The starting design is a 92-residue minibinder, modeled with its third and fourth helices against a helix-turn-helix type 11 domain-containing protein from unclassified Bacteroidota.

Target: MLIPNWYNTKTTVKTKVKSSQKSSQKSSQKIIDLIKNDKFVTTEDMANSISISRRAIAKQIAKLKKEGIIERIGPDKGGYWKLLK

Starting design: SPKELLLIKLIKMVPFLQKIIKMLEGYTSKKDAIKKLKKLKKYADKEQKETLDNIINHLNDIKEKEAREDVRDIVKNIRNKSKKLKREIANQ

The predicted pose of the binder on its target:
């Protein structure tokens, strides 16, 4: 769907294979967008905002870290997220 | 007014989240939950559809045992979101 930038991350229902890949990328992009809006966002706030499980958020965070997209700066309390791109 | 539009969206989101909670509290299986959420999409606005799609796509990607555990956590998270929105509406 070709619409404003926030629509580029829109989640849609697809086939099993495509839906799985798109779902993962869409959730990851929503996390990135939340960090852009507030680098102090907590994983609890992410789970609440996106309305998925904390387990799913943790998996996506681990993936984004492993891919070198985000970094945790400082402790869980008082730290923040840095976007590496 | 942008403030009035935001408030209207928040007010409409609260009862929508309660419908999701009711549907997921009656959880029996992945298939049943996804079916009910897809039916709710017919009446959802854009932001509400995004919320439903996040849940539907997540449930599609995982096994039944994981889905049962995740649904409990999703219900908790949606209750927290609903409480926060109600406070924001009251404080506007």
């Amino acid at each position: 769907m070709l619409i404003p930038n926030w629509y580029n991350t829109k989640t849609t229902v697809k086939t099993k294979v495509k839906s799985s890949q798109k779902s993962s990328q869409k959730s990851s992009q929503k996390i990135i967008d939340l960090i852009k809006n507030d680098k102090f966002v907590t994983t609890e706030d992410m789970a609440n905002s996106i309305s998925i499980s904390r387990r799913a958020i943790a998996k996506q965070i681990a993936k984004l870290k492993k891919e070198g997209i985000i970094e945790r700066i400082g402790p869980d309390k008082g730290g923040y997220w840095k976007l590496l791109k | 007014s942008p403030k009035e539009l935001l408030l209207i969206k928040l007010i409409k989101m609260v009862p929508f989240l309660q419908k999701i909670i009711k549907m997921l509290e009656g959880y029996t299986s992945k298939k049943d939950a996804i079916k009910k959420l897809k039916k709710l999409k017919k009446y959802a606005d854009k932001e509400q559809k995004e919320t439903l799609d996040n849940i539907i796509n997540h449930l599609n990607d995982i096994k039944e045992k994981e889905a049962r555990e995740d649904v409990r956590d999703i219900v908790k998270n949606i209750r927290n979101k609903s409480k926060k929105l109600k406070r924001e509406i009251a404080n506007q």

The structures are computed, as are the effects on binding, and none has been tested by experiment.

The two binder helices flank the target's S51–I52–S53 loop. On helix 3, binder N54 hydrogen-bonds to the backbone of target I50, and binder D61 to target S23. On helix 4, binder I74 and I78 rest against the loop, while binder D70 and D73 form salt bridges with target R55 and R54, respectively. Each round makes substitutions in the binder, starting from the best design so far, called the parent.

Round 1 combines N57->L with I74->R and comes out far behind in the prediction. In the parent, N57 touches target S23 and I74 lies against target I52 and S53; the variant has no reliable placement. A long, charged arginine may fit poorly beside a hydrophobic isoleucine, but either substitution could be responsible.

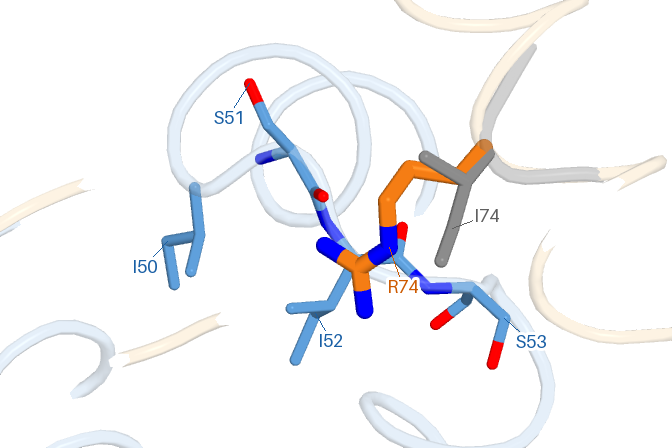
I74->R near target I50 to S53, overlaid on the parent's pose, with the old side chain gray, the new one orange and target residues blue. Here and below, any dashes link polar atoms that lie close in one sampled model; only those that persist from model to model count as bonds in the text.

Round 2, E50->R with N80->D, is predicted to bind much worse. E50 only grazes target W6 and K30, and N80 target E44 and N48, yet the variant finds no dependable pose. Each substitution could bring like charges together: arginine near target K30, aspartate near target E44.

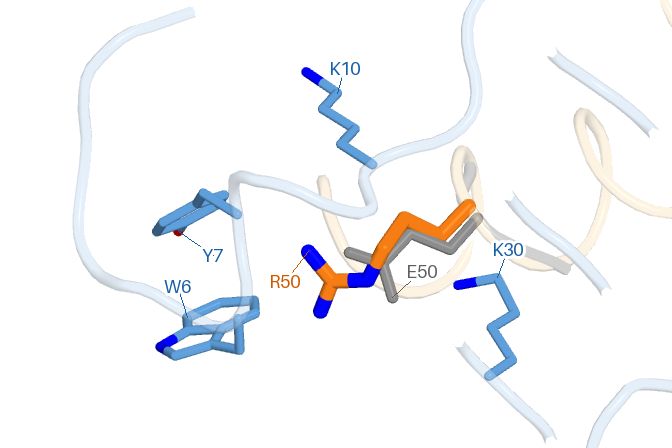
E50->R overlaid on the parent's pose, with target W6, Y7, K10 and K30.

In round 3, N57->H leaves the prediction essentially unchanged. Histidine leans on target S23 just as asparagine does, so this helix 3 position seems to have room for a larger polar group. The parent stays.

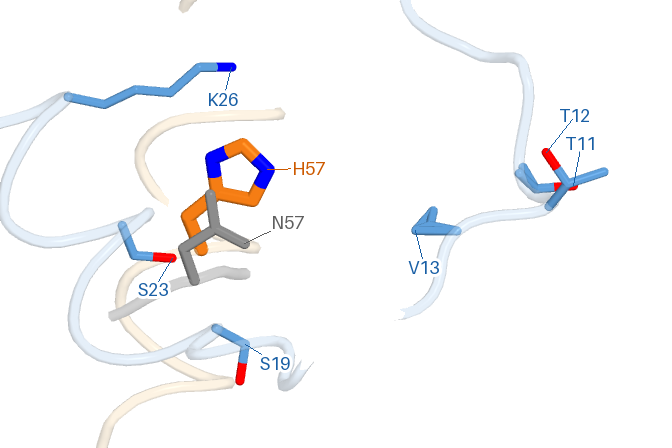
N57->H with target S19, S23 and K26 among the surrounding residues.

Round 4 pairs D53->F with N77->E and is predicted to bind worse. Binder D53 has no steady partner, whereas N77, on helix 4, touches target A47 and N48 and hydrogen-bonds to the backbone of target I52. The variant's placement is uncertain, and the two effects cannot be separated.

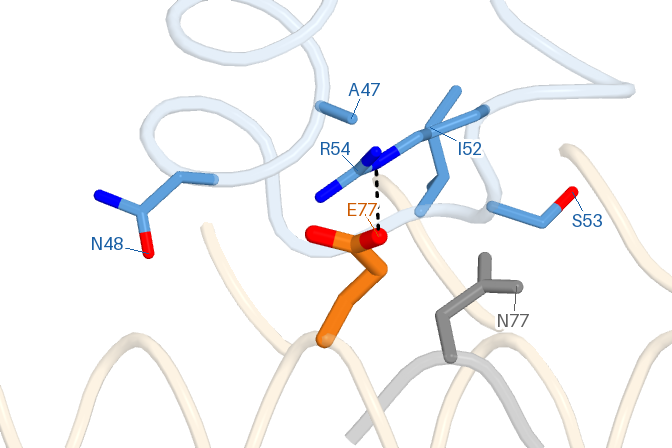
N77->E beside target A47, N48, I52, S53 and R54.

Round 5 makes N77->D alone and comes out behind in the prediction, again without a reliable pose. Aspartate has nearly the shape of asparagine but exchanges a hydrogen-bond donor for a negative charge. The site may need the neutral amide to pair with the backbone of target I52.

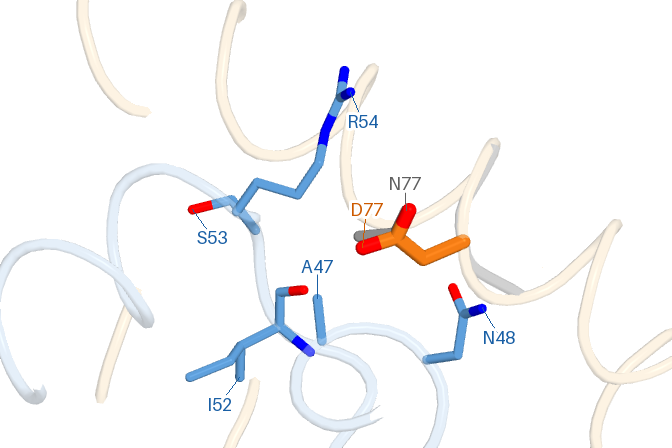
N77->D overlaid on the parent's pose, near target A47, N48 and I52.

With I74->P, round 6 is predicted to bind far worse. The model no longer docks the binder convincingly. Proline gives up much of the side chain that meets target I52 and S53, and, lacking a backbone NH, it may also kink helix 4.

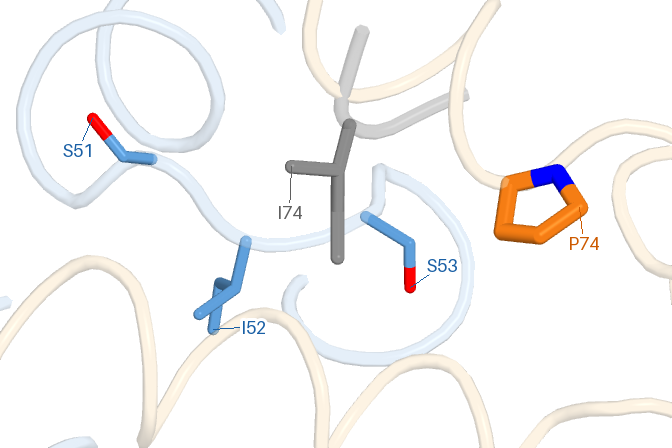
I74->P overlaid on the parent's pose, against target S51, I52 and S53.

Round 7 makes E50->D and comes out ahead in the prediction. Where glutamate merely brushes target W6 and K30, aspartate forms a salt bridge with that lysine. The charge is the same, so the shorter side chain probably positions it better. This variant becomes the parent.

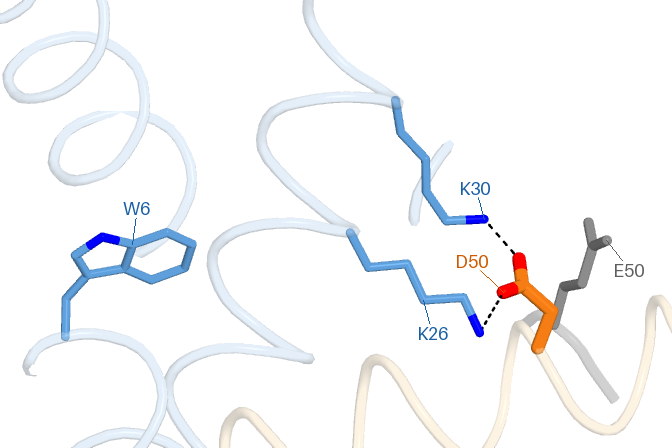
E50->D with target W6, K26 and K30.

Round 8 joins D73->E to N77->T and falls far behind in the prediction. E73 still touches target S53 but loses aspartate's salt bridge and backbone hydrogen bond with target R54. T77 keeps the hydrogen bond to target I52 and adds contact with the loop. The binder shifts, gaining hydrogen bonds from its N54 to target K30 and from its K81 to the backbone of target N48. However, binder H58 loses a hydrogen bond to target S53, and binder E66 and D70 lose packing against target R55 and S53, respectively. The gains apparently cannot offset this looser hold.

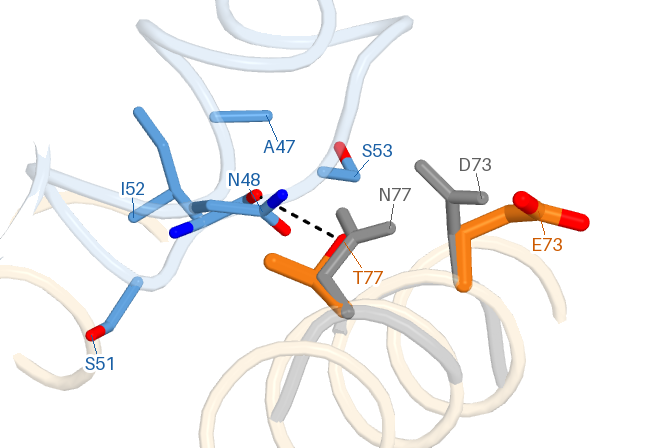
N77->T and D73->E near target A47, N48 and S51 to S53, with the parent overlaid on the new pose.

Round 9, N57->D with V75->I, is predicted to bind better. D57 makes only glancing contact with target S23 and K26, where asparagine rests on the serine, and neither residue at binder position 75 steadily touches the target. The contacts do not explain the gain, though a negative charge near target K26 or better packing within the binder might contribute. Both substitutions pass into the new parent.

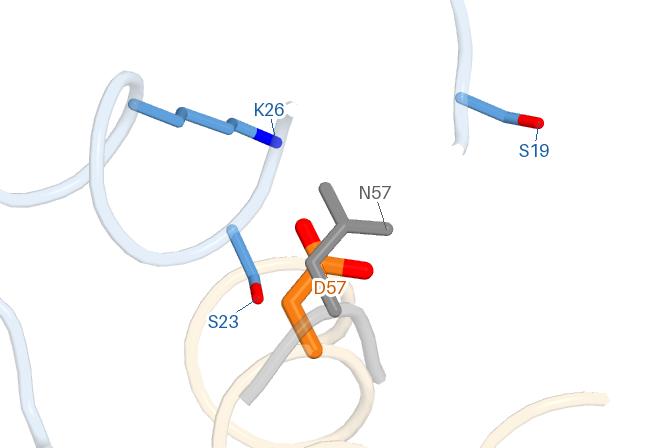
N57->D near target S19, S23 and K26.

For round 10, D73->Y with I78->M, predicted binding is much worse. Tyrosine cannot reproduce the salt bridge from D73 to target R54, and flexible methionine replaces the isoleucine lying against target S51. With no trustworthy pose and both positions changed, their shares of the loss are unknown.

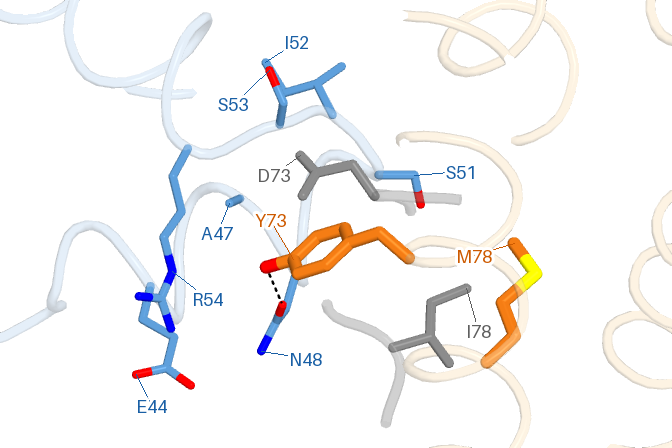
D73->Y and I78->M with target residues including S51, S53 and R54.

Round 11 makes N77->L and comes out far behind in the prediction, with no settled placement. Leucine is close to asparagine in size, but its side chain cannot hydrogen-bond to the backbone of target I52. As with aspartate, a similar shape appears insufficient.

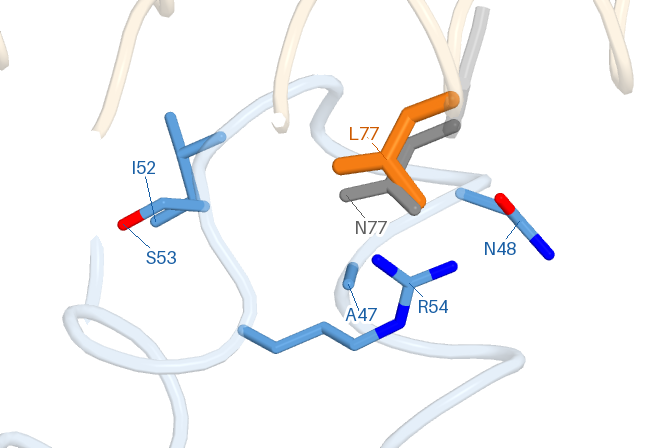
N77->L beside target A47, N48, I52, S53 and R54.

In round 12, I55->P is predicted to bind about as well as the parent. Both residues only skim target S51 and I52, and elsewhere binder L10 gains a contact with target Y7. Proline usually strains a helix, and the contacts do not show why helix 3 tolerates it here. It is not carried forward.

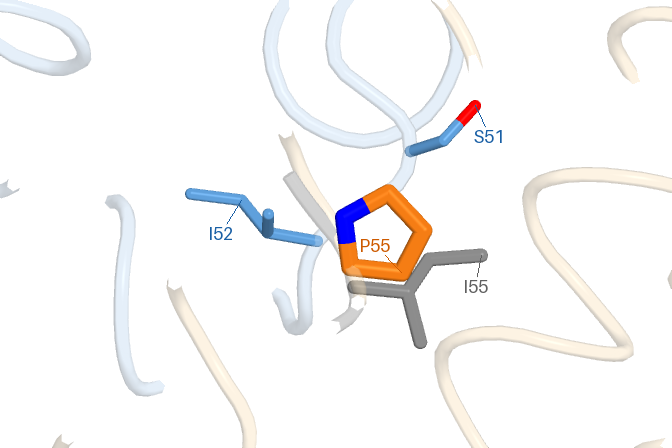
I55->P next to target S51 and I52.

Round 13 combines Y43->K with H58->E and is predicted to bind far worse. Y43, on helix 2, has no steady contact with the target, while H58 touches target I52 and A56 and hydrogen-bonds to target S53. The variant cannot be placed reliably. Glutamate may suit this partly nonpolar spot poorly, or losing the tyrosine may disturb the binder's fold.

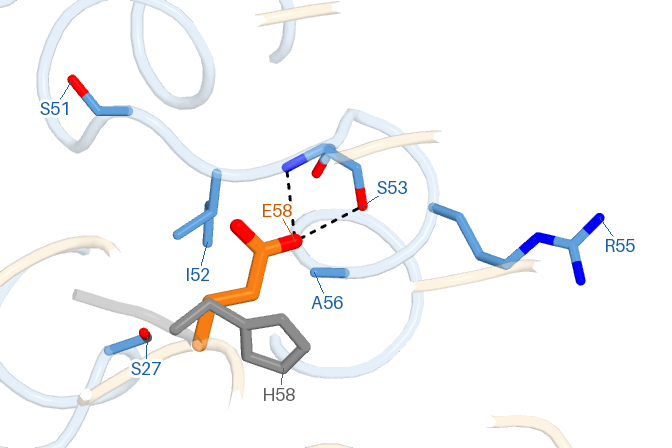
H58->E with target residues including I52, S53, R55 and A56.

Round 14 makes N77->T on its own and lands far behind in the prediction. Threonine retains the hydrogen bond to target I52 and contact with target A47, trading contact with target N48 for S51 and I52. Along helix 4, binder E66 and D70 again lose packing, and D73 loses its hydrogen bond to the backbone of target R54. The branched threonine seems to unseat its neighbors, so round 8's loss need not have come from D73->E.

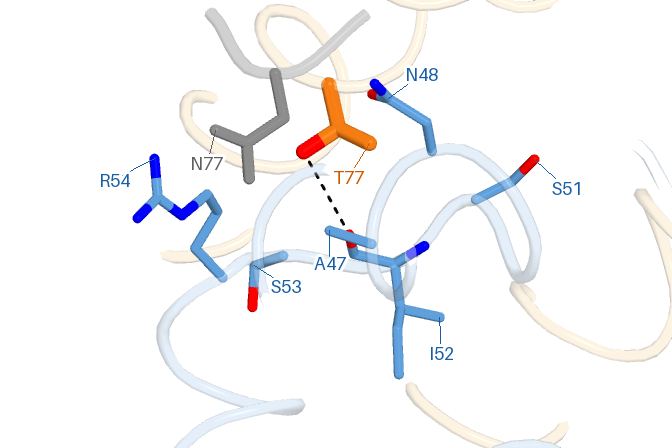
N77->T among target A47, N48 and S51 to R54.

Round 15, D61->S with D73->F, is predicted to bind much worse and yields no convincing pose. Serine may be too short to preserve D61's hydrogen bond to target S23, and phenylalanine has no charge to offer target R54. Every variant lacking D73 has fared badly, although each also carries another substitution.

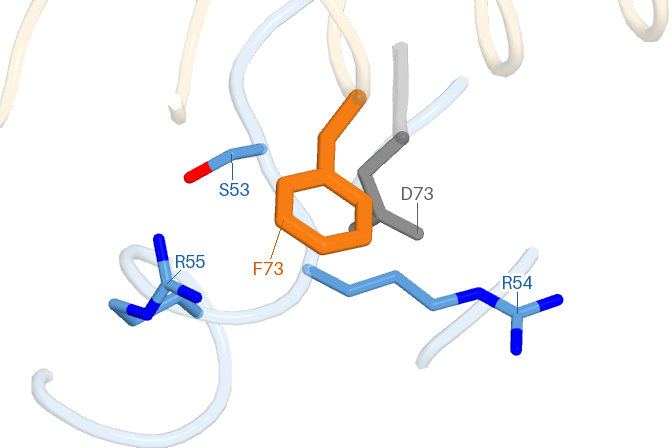
D73->F beside target S53, R54 and R55.

Round 16 makes H58->N and comes out far ahead in the prediction. Asparagine gives up histidine's contact with target A56, but keeps the packing against target I52 and the hydrogen bond to target S53, and adds a bond to that serine's backbone. Binder D70 gains packing against target R55, while binder N77 loses contact with target N48. The compact amide, both donor and acceptor, probably matches the loop better than the ring does. The substitution is kept.

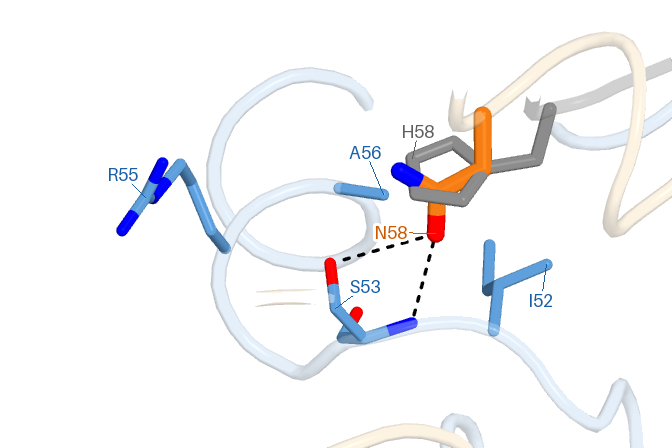
H58->N with target I52, S53, R55 and A56.

This variant is the best overall. It carries E50->D, N57->D, H58->N and V75->I, has a confidently modeled interface, and is predicted to bind far better than the starting design.

Final design: SPKELLLIKLIKMVPFLQKIIKMLEGYTSKKDAIKKLKKLKKYADKEQKDTLDNIIDNLNDIKEKEAREDVRDIIKNIRNKSKKLKREIANQ

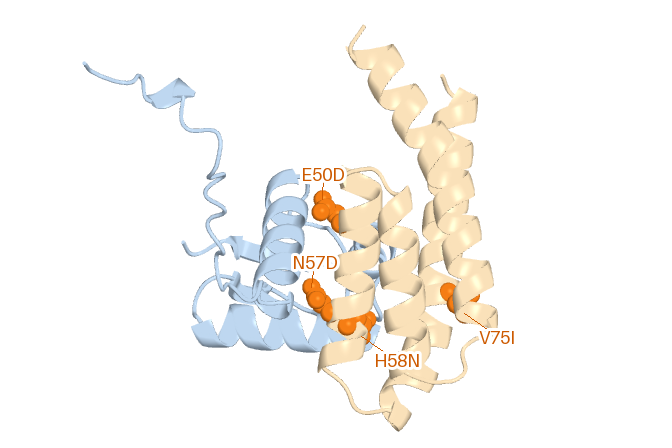
The final complex, with the target pale blue, the binder pale orange and side chains that differ from the start as orange spheres.

For this target, the predictions favor compact amides that hydrogen-bond to the backbone in and beside its loop: binder N54 to target I50, binder N58 to target S53, and binder N77 to target I52. Position 77 appears especially demanding, with aspartate, leucine and threonine each behind in the prediction. Between these polar contacts, binder I74 and I78 supply hydrophobic surface against the loop.

Around that center, the predictions favor acidic side chains facing the target's basic ones. In the final model, binder D50 and D53 pair with target K26, binder E69 and D70 with target R55, and binder D73 with target R54, while binder D61 hydrogen-bonds to target S23. Binder position 57 accepts several polar residues. The changes to avoid are replacing N77 and putting proline at 74. On the weaker evidence of paired substitutions, the predictions also disfavor arginine at 50 or 74, glutamate at 58 and an aromatic ring in place of D73.